Mutating a minibinder against a putative restriction endonuclease domain

The target was a putative restriction endonuclease domain-containing protein from Eubacterium.

Target sequence: MDEHHLYELIDDMVLMAPRPGVLHQSILFNLSVALAPFFKGKTCRPFSELEVRLNKDIFVPDISVLCDPEKFSDQRYEGAPDIAVEILSPGSMRTDLFTKLNKYQLAGVQEYWIVSPKSKTIIVHTFWKREVSEYTLEETLASGIFEDLKIPLSDIFPKTP

Starting binder sequence: RSFKLKTPKGEVEVEEEFIKKFFGPDILDLFDDDEDFFPPGFRNTPYFELFIENYFKYKAARQ

Computed backbone of the complex, before any changes:
Amino acid sequence: MDEHHLYELIDDMVLMAPRPGVLHQSILFNLSVALAPFFKGKTCRPFSELEVRLNKDIFVPDISVLCDPEKFSDQRYEGAPDIAVEILSPGSMRTDLFTKLNKYQLAGVQEYWIVSPKSKTIIVHTFWKREVSEYTLEETLASGIFEDLKIPLSDIFPKTP
Amino acid sequence: RSFKLKTPKGEVEVEEEFIKKFFGPDILDLFDDDEDFFPPGFRNTPYFELFIENYFKYKAARQ
């Protein structure tokens, strides 16, 4: 019954999300494919939908780039990702735009990507540089923490129609 | 248009265009003309200080 939900624990509250729709999953897959070559053979590794513990909270980012092999348990990563990625969906926007921004910055996440299927934009917060960048469909995302990580947004968002 | 935002150090008037550049354009889906769109307590976070800092950089760059 509940195997179709992802669970997060934030401020002692269990938050459930339904399985995401086709567009969300398409973007997640495309972004994962775009990230994989850059991290092949590197210590840092991208994961989709892996539990991440930050202090007392457990998050499940759509994608996380995890760089400390000693922080993995069998079930989750114990510490701040270097990159956390959330793909917006109806019903989670306030959490993604406010709660997670605050929690990820405080926990030491270095970069937070907010991906909007609706507007075909990605907002990149590079917390340690105190910078924010907006990317639109015709642009190429450049990570502020991995110098050569660059992803054209046209590779991420499915073409319409 | 612009929004007046209460901070611990007073009010700041922030342009909608900057809010969209900082949070993304979907942020407008959360706006109600009669209500403060930030959740309680958000203004006392280090992240809100980053928001304000980036607003003044944005404002200076447009001069």

Nothing here was measured: all structures and binding effects are computational predictions.

Design 1. With tyrosine in place of Phe31 and glutamate in place of Arg43, both in binder loops, the modelled interaction got stronger. Neither old residue had a steady contact, and Tyr31 only grazed target Arg94. Binder Asp26, however, gained hydrogen bonds involving the backbone with target Ser116 and Lys118, suggesting an indirect benefit. This became the working design.

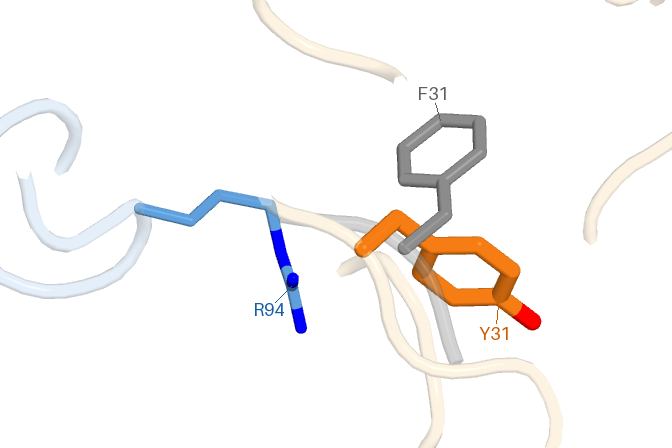
Tyrosine in place of Phe31 near target Arg94, with the old binder overlaid on the new pose (old side chain gray, new orange, target residues blue). In every panel, a dashed line is a polar contact in that particular model; some don't hold up in repeat predictions, and the text doesn't count them.

Design 2. Threonine in place of Ser2, in the first strand, and leucine in place of Phe23, in the first helix, left the modelled interaction essentially unchanged. Position 2 stayed off the interface. The smaller leucine kept target Phe98 but lost Leu101, apparently at little cost. Neither mutation was kept.

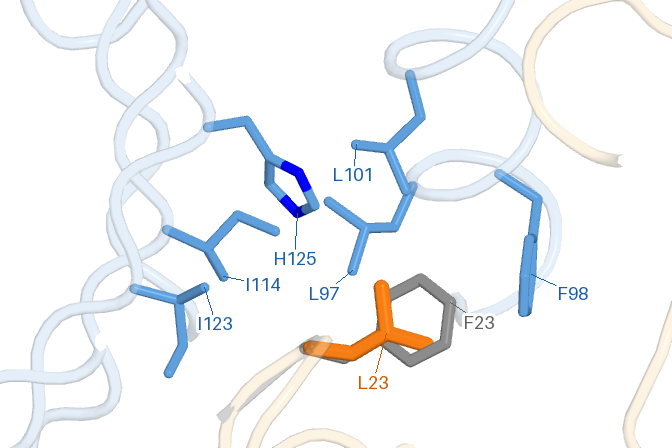
Leucine in place of Phe23, near target Phe98 and Leu101.

Design 3. Leucine in place of both first-helix Phe22 and loop residue Phe37 weakened the modelled interaction. Leu22 kept its backbone hydrogen bond to target His125 but stopped packing against it. Leu37 merely brushed target Arg94 and Phe98, which the ring had rested on. Flat aromatic faces may suit both sites better.

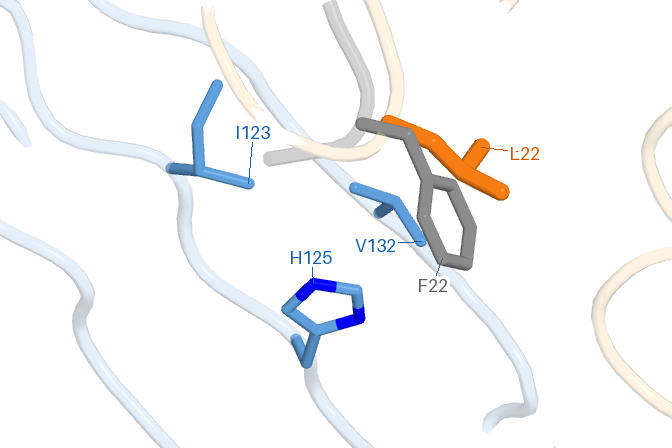
Leucine in place of Phe22, near target His125 and Val132.

Design 4. Glutamine in place of loop residue Gly24, with tyrosine in place of second-helix Asp26, made the modelled interaction far weaker. No reliable pose emerged. Asp26 had hydrogen-bonded to target Ser116, Lys118 and Ser119, a polar niche probably ill suited to a bulky ring, though losing glycine's flexibility could also have mattered.

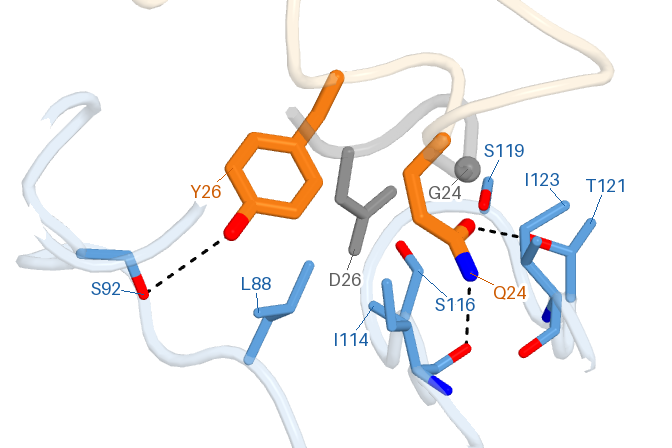
Tyrosine in place of Asp26 and glutamine in place of Gly24, near target Ser116 and Ser119.

Design 5. The next pair was phenylalanine in place of Tyr31 and leucine in place of third-helix Phe56, and the modelled interaction weakened sharply. The light touch on target Arg94 vanished, and binder Asp26 lost the bonds gained in design 1. Position 56 contacted the target in neither form, so any effect there was presumably indirect.

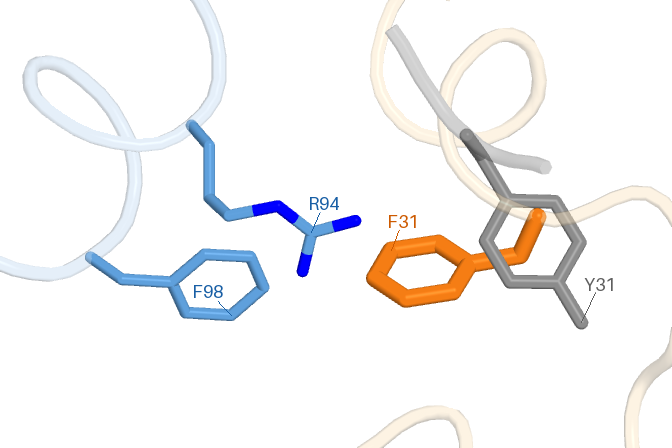
Phenylalanine in place of Tyr31, near target Arg94 and Phe98.

Design 6. Tyrosine in place of second-helix Ile27 and tryptophan in place of Phe37 gave a much weaker modelled interaction. Position 27 traded target Arg94 for Phe98 while keeping Leu97. Trp37 lost its hold on Arg94 and only skimmed Phe98. The larger rings may not have fitted against this target helix.

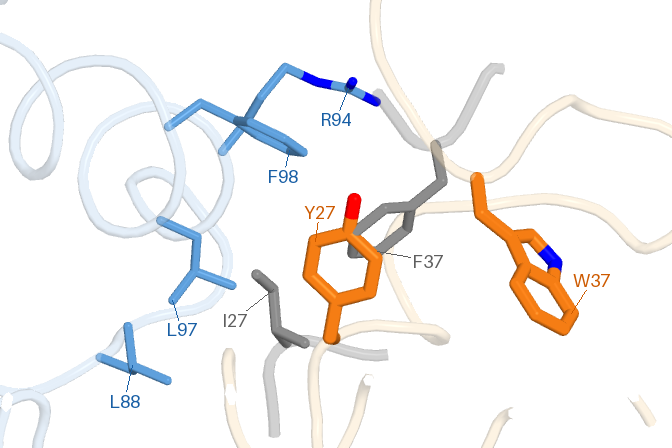
Tyrosine in place of Ile27 and tryptophan in place of Phe37, near target Arg94, Leu97 and Phe98.

Design 7. With asparagine in place of first-strand Lys6 and leucine in place of Phe23, the modelled interaction strengthened. Leu23 again kept only target Phe98, and position 6 made no steady contact. Binder Leu30 gained packing on target Leu88 and Arg94, and Tyr31 bonded to Arg94 backbone to backbone. Since the same leucine brought no gain in design 2, its contacts cannot explain this one. Both mutations entered the working design.

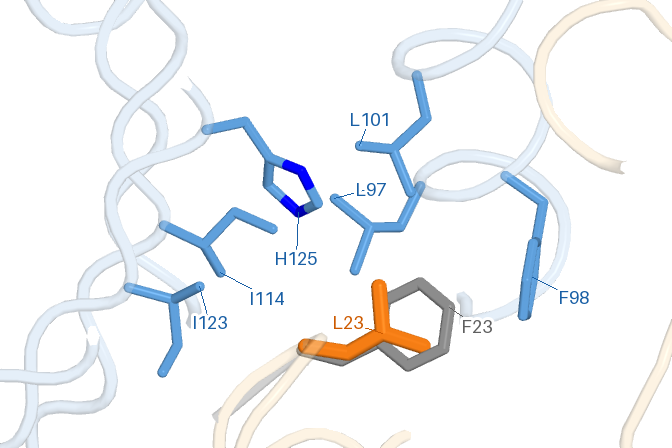
Leucine in place of Phe23, beside target Leu97, Phe98 and Leu101.

Design 8. Histidine in place of Tyr31 and serine in place of loop residue Phe42 left the modelled interaction far weaker. Tyr31 had lain against target Met93, with backbone bonds to Ser92 and Arg94, while Phe42 had covered target Phe98. Neither smaller, more polar replacement held a contact, so the loops probably lost their seating.

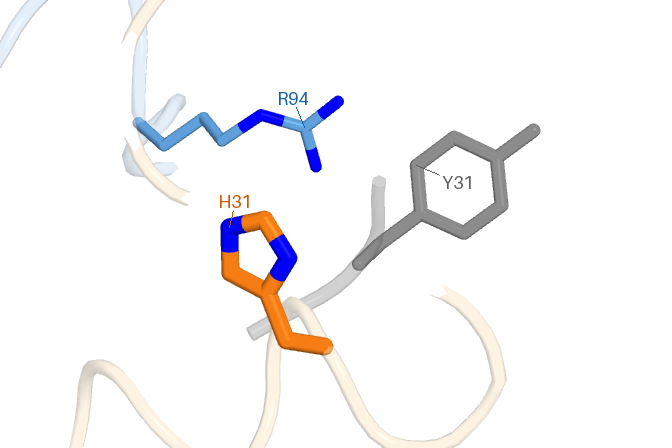
Histidine in place of Tyr31 near target Arg94, with the old binder overlaid on the new pose.

Design 9. Alanine in place of Phe22, together with isoleucine in place of third-helix Pro46, greatly weakened the modelled interaction. Ala22 retained the backbone bond to target His125 but lost the packing on His125 and Val132. Ile46 added contacts with target Asn102 and Gln105, which apparently could not compensate.

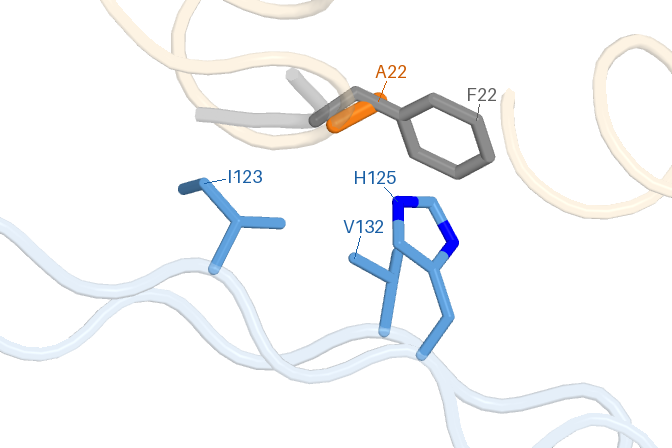
Alanine in place of Phe22, near target His125 and Val132.

Design 10. Glutamine in place of Pro25 and histidine in place of Asp26, neighbours in the second helix, produced a weaker modelled interaction. The proline's packing on target Ser119 and Thr121 disappeared. His26 leaned on target Leu88 and made none of the aspartate's hydrogen bonds, suggesting that polarity alone was not enough.

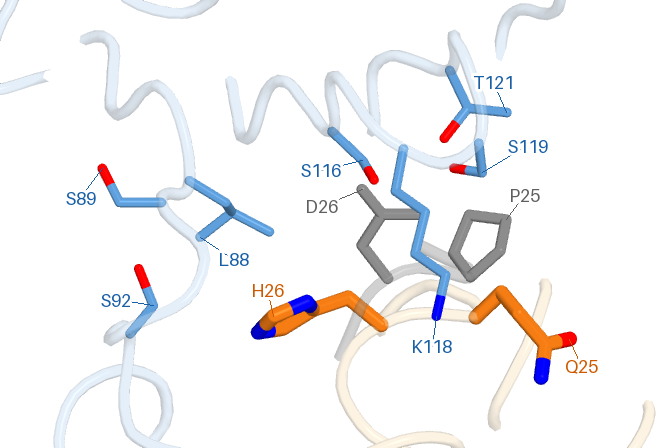
Histidine in place of Asp26 and glutamine in place of Pro25, near target Leu88, Ser116 and Ser119.

Design 11. Given glutamine in place of Leu23 and methionine in place of Phe37, the modelled interaction became much weaker. Both old side chains had packed against target Phe98, which a polar amide and a flexible chain might cover poorly. Without a dependable pose, the new contacts were unknown.

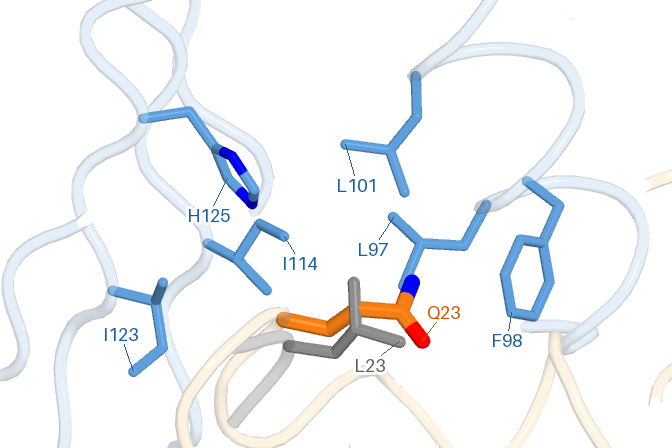
Glutamine in place of Leu23 near target Phe98 and Leu101, with the variant overlaid on the earlier pose.

Design 12. Methionine in place of second-helix Leu28 and alanine in place of third-helix Tyr47 made the modelled interaction stronger. Position 28 remained off the interface. Ala47 gave up target His125 and Phe127 but kept Leu101 and Asn102, while binder Phe22 reached Leu101 and binder Asn54 engaged target Arg130 and Val132. Removing the ring may have let these neighbours settle, although the methionine was not tested separately. This became the working design.

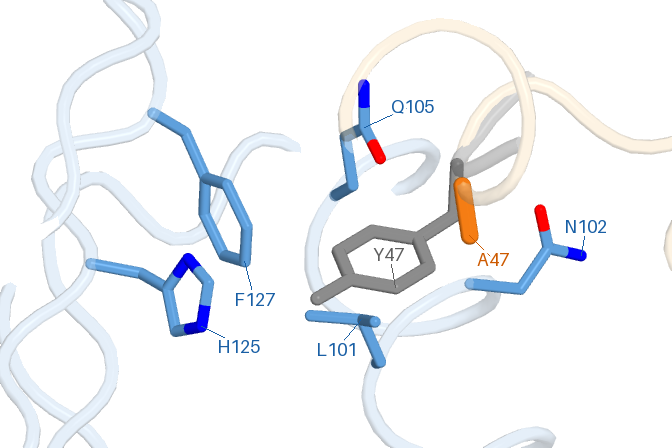
Alanine in place of Tyr47, near target Leu101, Asn102, His125 and Phe127.

Design 13. Proline in place of Phe22, with glutamate in place of second-helix Asp29, weakened the modelled interaction drastically. The pose was uncertain. Glutamate kept the charge that had paired with target Lys118, but proline lacks both a backbone NH and an aromatic ring, plausibly disrupting the contacts with target His125 and Leu101.

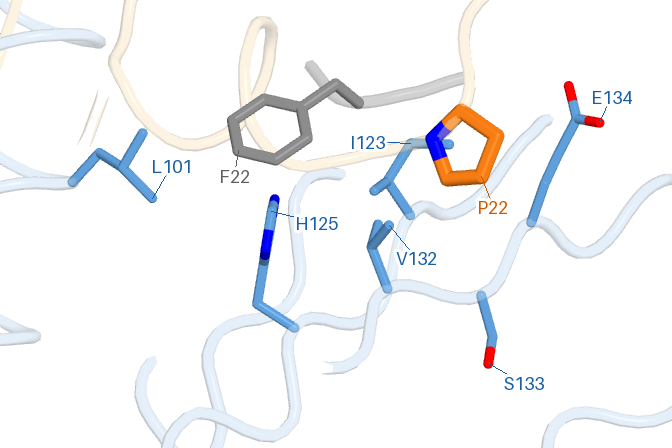
Proline in place of Phe22 near target Leu101 and His125, with the variant overlaid on the earlier pose.

Design 14. Aspartate in place of Leu23 and tyrosine in place of third-helix Lys57 yielded a far weaker modelled interaction. Again no pose could be trusted. Lys57 had scarcely reached target Arg130, so the likelier problem was a charge where leucine had met hydrophobic target Phe98.

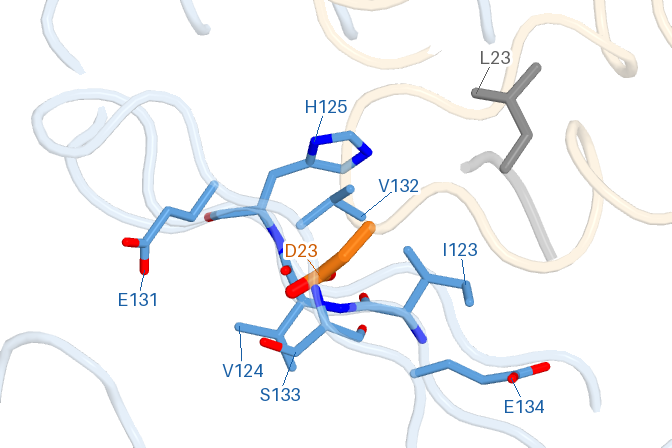
Aspartate in place of Leu23, with target Ile123, His125 and Val132, the variant overlaid on the earlier pose.

Design 15. With methionine in place of Leu23 and glutamine in place of Asp26, the modelled interaction was much weaker. Met23 still rested on target Phe98. Gln26 kept a bond to the backbone of target Lys118 but lost those to Ser116 and Ser119, hinting that the niche preferred a short carboxylate to a longer, neutral amide.

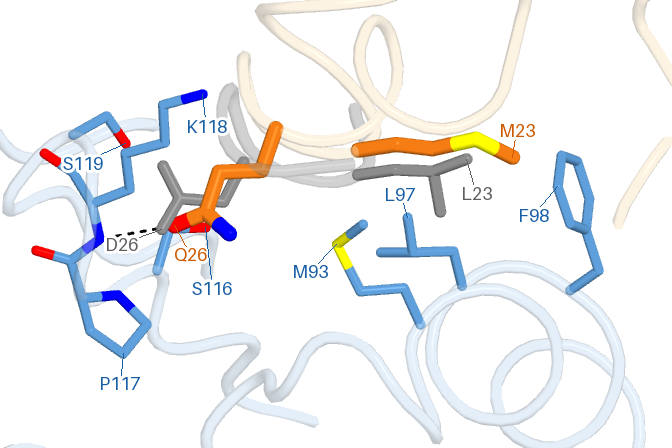
Glutamine in place of Asp26 and methionine in place of Leu23, near target Phe98, Ser116, Lys118 and Ser119.

Design 16. Threonine in place of Phe22 and asparagine in place of Leu23 caused a steep weakening of the modelled interaction. Thr22 held target His125 but lost Leu101, and Asn23 shifted from target Phe98 to Leu97. Small polar groups seemed poor partners for this hydrophobic patch.

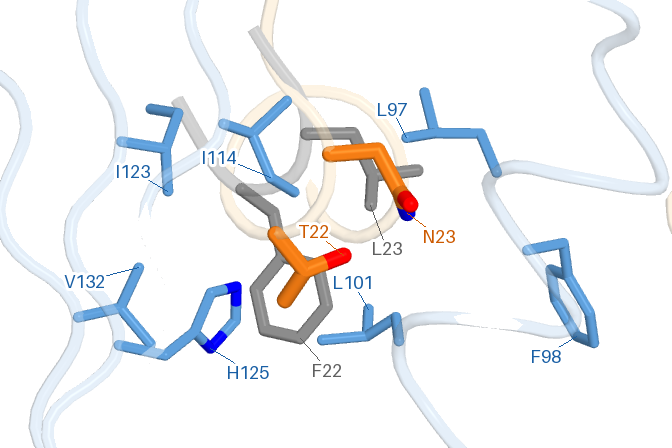
Threonine in place of Phe22 and asparagine in place of Leu23, near target Leu97, Phe98, Leu101 and His125.

Design 17. Tyrosine in place of Asp26, paired with histidine in place of loop residue Asp36, made the modelled interaction far weaker. Tyr26 packed against target Lys118 without any of the aspartate's hydrogen bonds, and His36 lost a backbone bond to target Arg94. Removing acids near these basic residues may have compounded the loss.

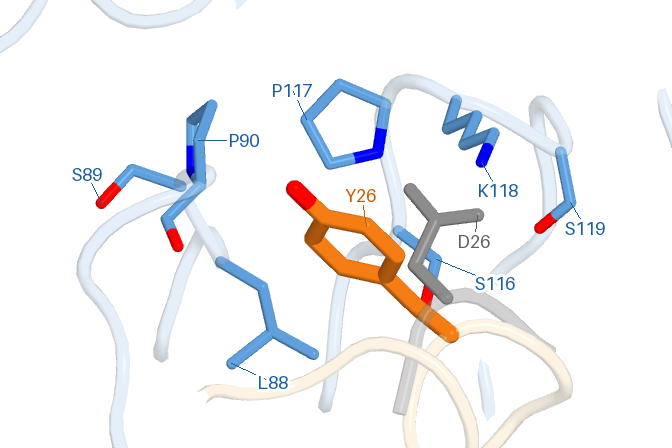
Tyrosine in place of Asp26, near target Ser116, Lys118 and Ser119.

Design 18. With leucine in place of Ala47 and proline in place of Glu49, both in the third helix, the modelled interaction stayed about the same. Leu47 kept target Leu101 and exchanged packing on Asn102 for a backbone bond. Position 49 remained at the fringe of target Arg130. Both sites seemed tolerant, but the working design stood.

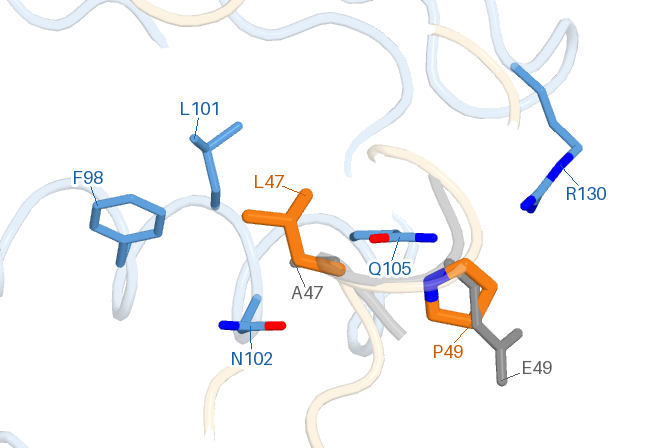
Leucine in place of Ala47 and proline in place of Glu49, near target Leu101, Asn102 and Arg130.

Design 19. Aspartate in place of Pro25 and leucine in place of Lys57 weakened the modelled interaction. Asp25 gained a backbone bond to target Ser116, but lost Thr121 and sat near target Glu134, whose like charge probably repelled it. Leu57 lost only a faint contact with target Arg130.

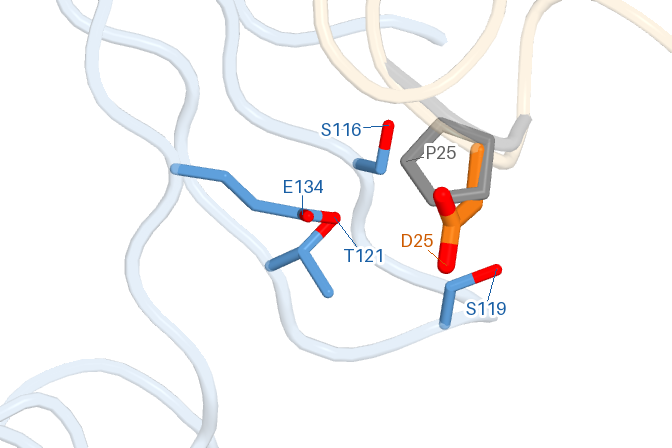
Aspartate in place of Pro25, near target Ser116, Thr121 and Glu134.

The best overall was design 12, carrying Asn6, Leu23, Met28, Tyr31, Glu43 and Ala47. Its modelled interaction was far stronger than the starting binder's, and its interface was confidently predicted.

Final binder sequence: RSFKLNTPKGEVEVEEEFIKKFLGPDIMDLYDDDEDFFPPGFENTPAFELFIENYFKYKAARQ

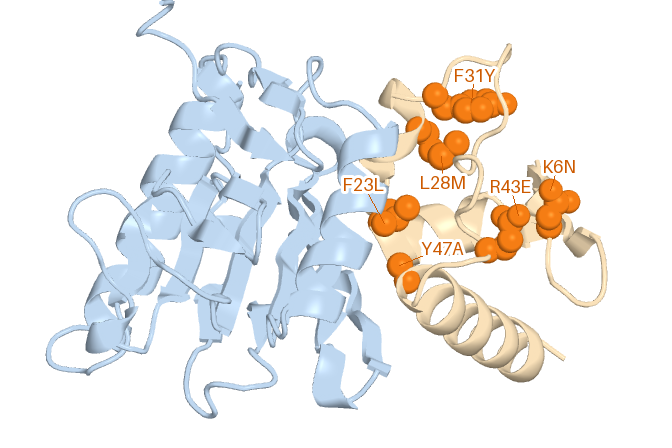
The final complex, with the target pale blue, the binder pale orange and side chains changed from the start as orange spheres.

So what did this target want? Because mutations came in pairs, single-position lessons remain inferences. The predictions favored a short acid at binder position 26, bonding to target Ser116, Lys118 and Ser119, with proline before it. They favored hydrophobic cover for target Leu97, Phe98 and Leu101, from phenylalanine at 22, leucine or phenylalanine at 23, isoleucine at 27, and phenylalanine at 37 and 42. Tyrosine was preferred at 31, while alanine or leucine sufficed at 47. Around this core, binder Lys21, Asp29, Glu35 and Glu53 formed salt bridges with target Glu134, Lys118, Arg94 and Arg130, respectively.

The predictions disfavored polar or charged residues at 23, replacing the ring at 22 or 37, longer or bulkier side chains at 26, and an acid at 25, close to target Glu134.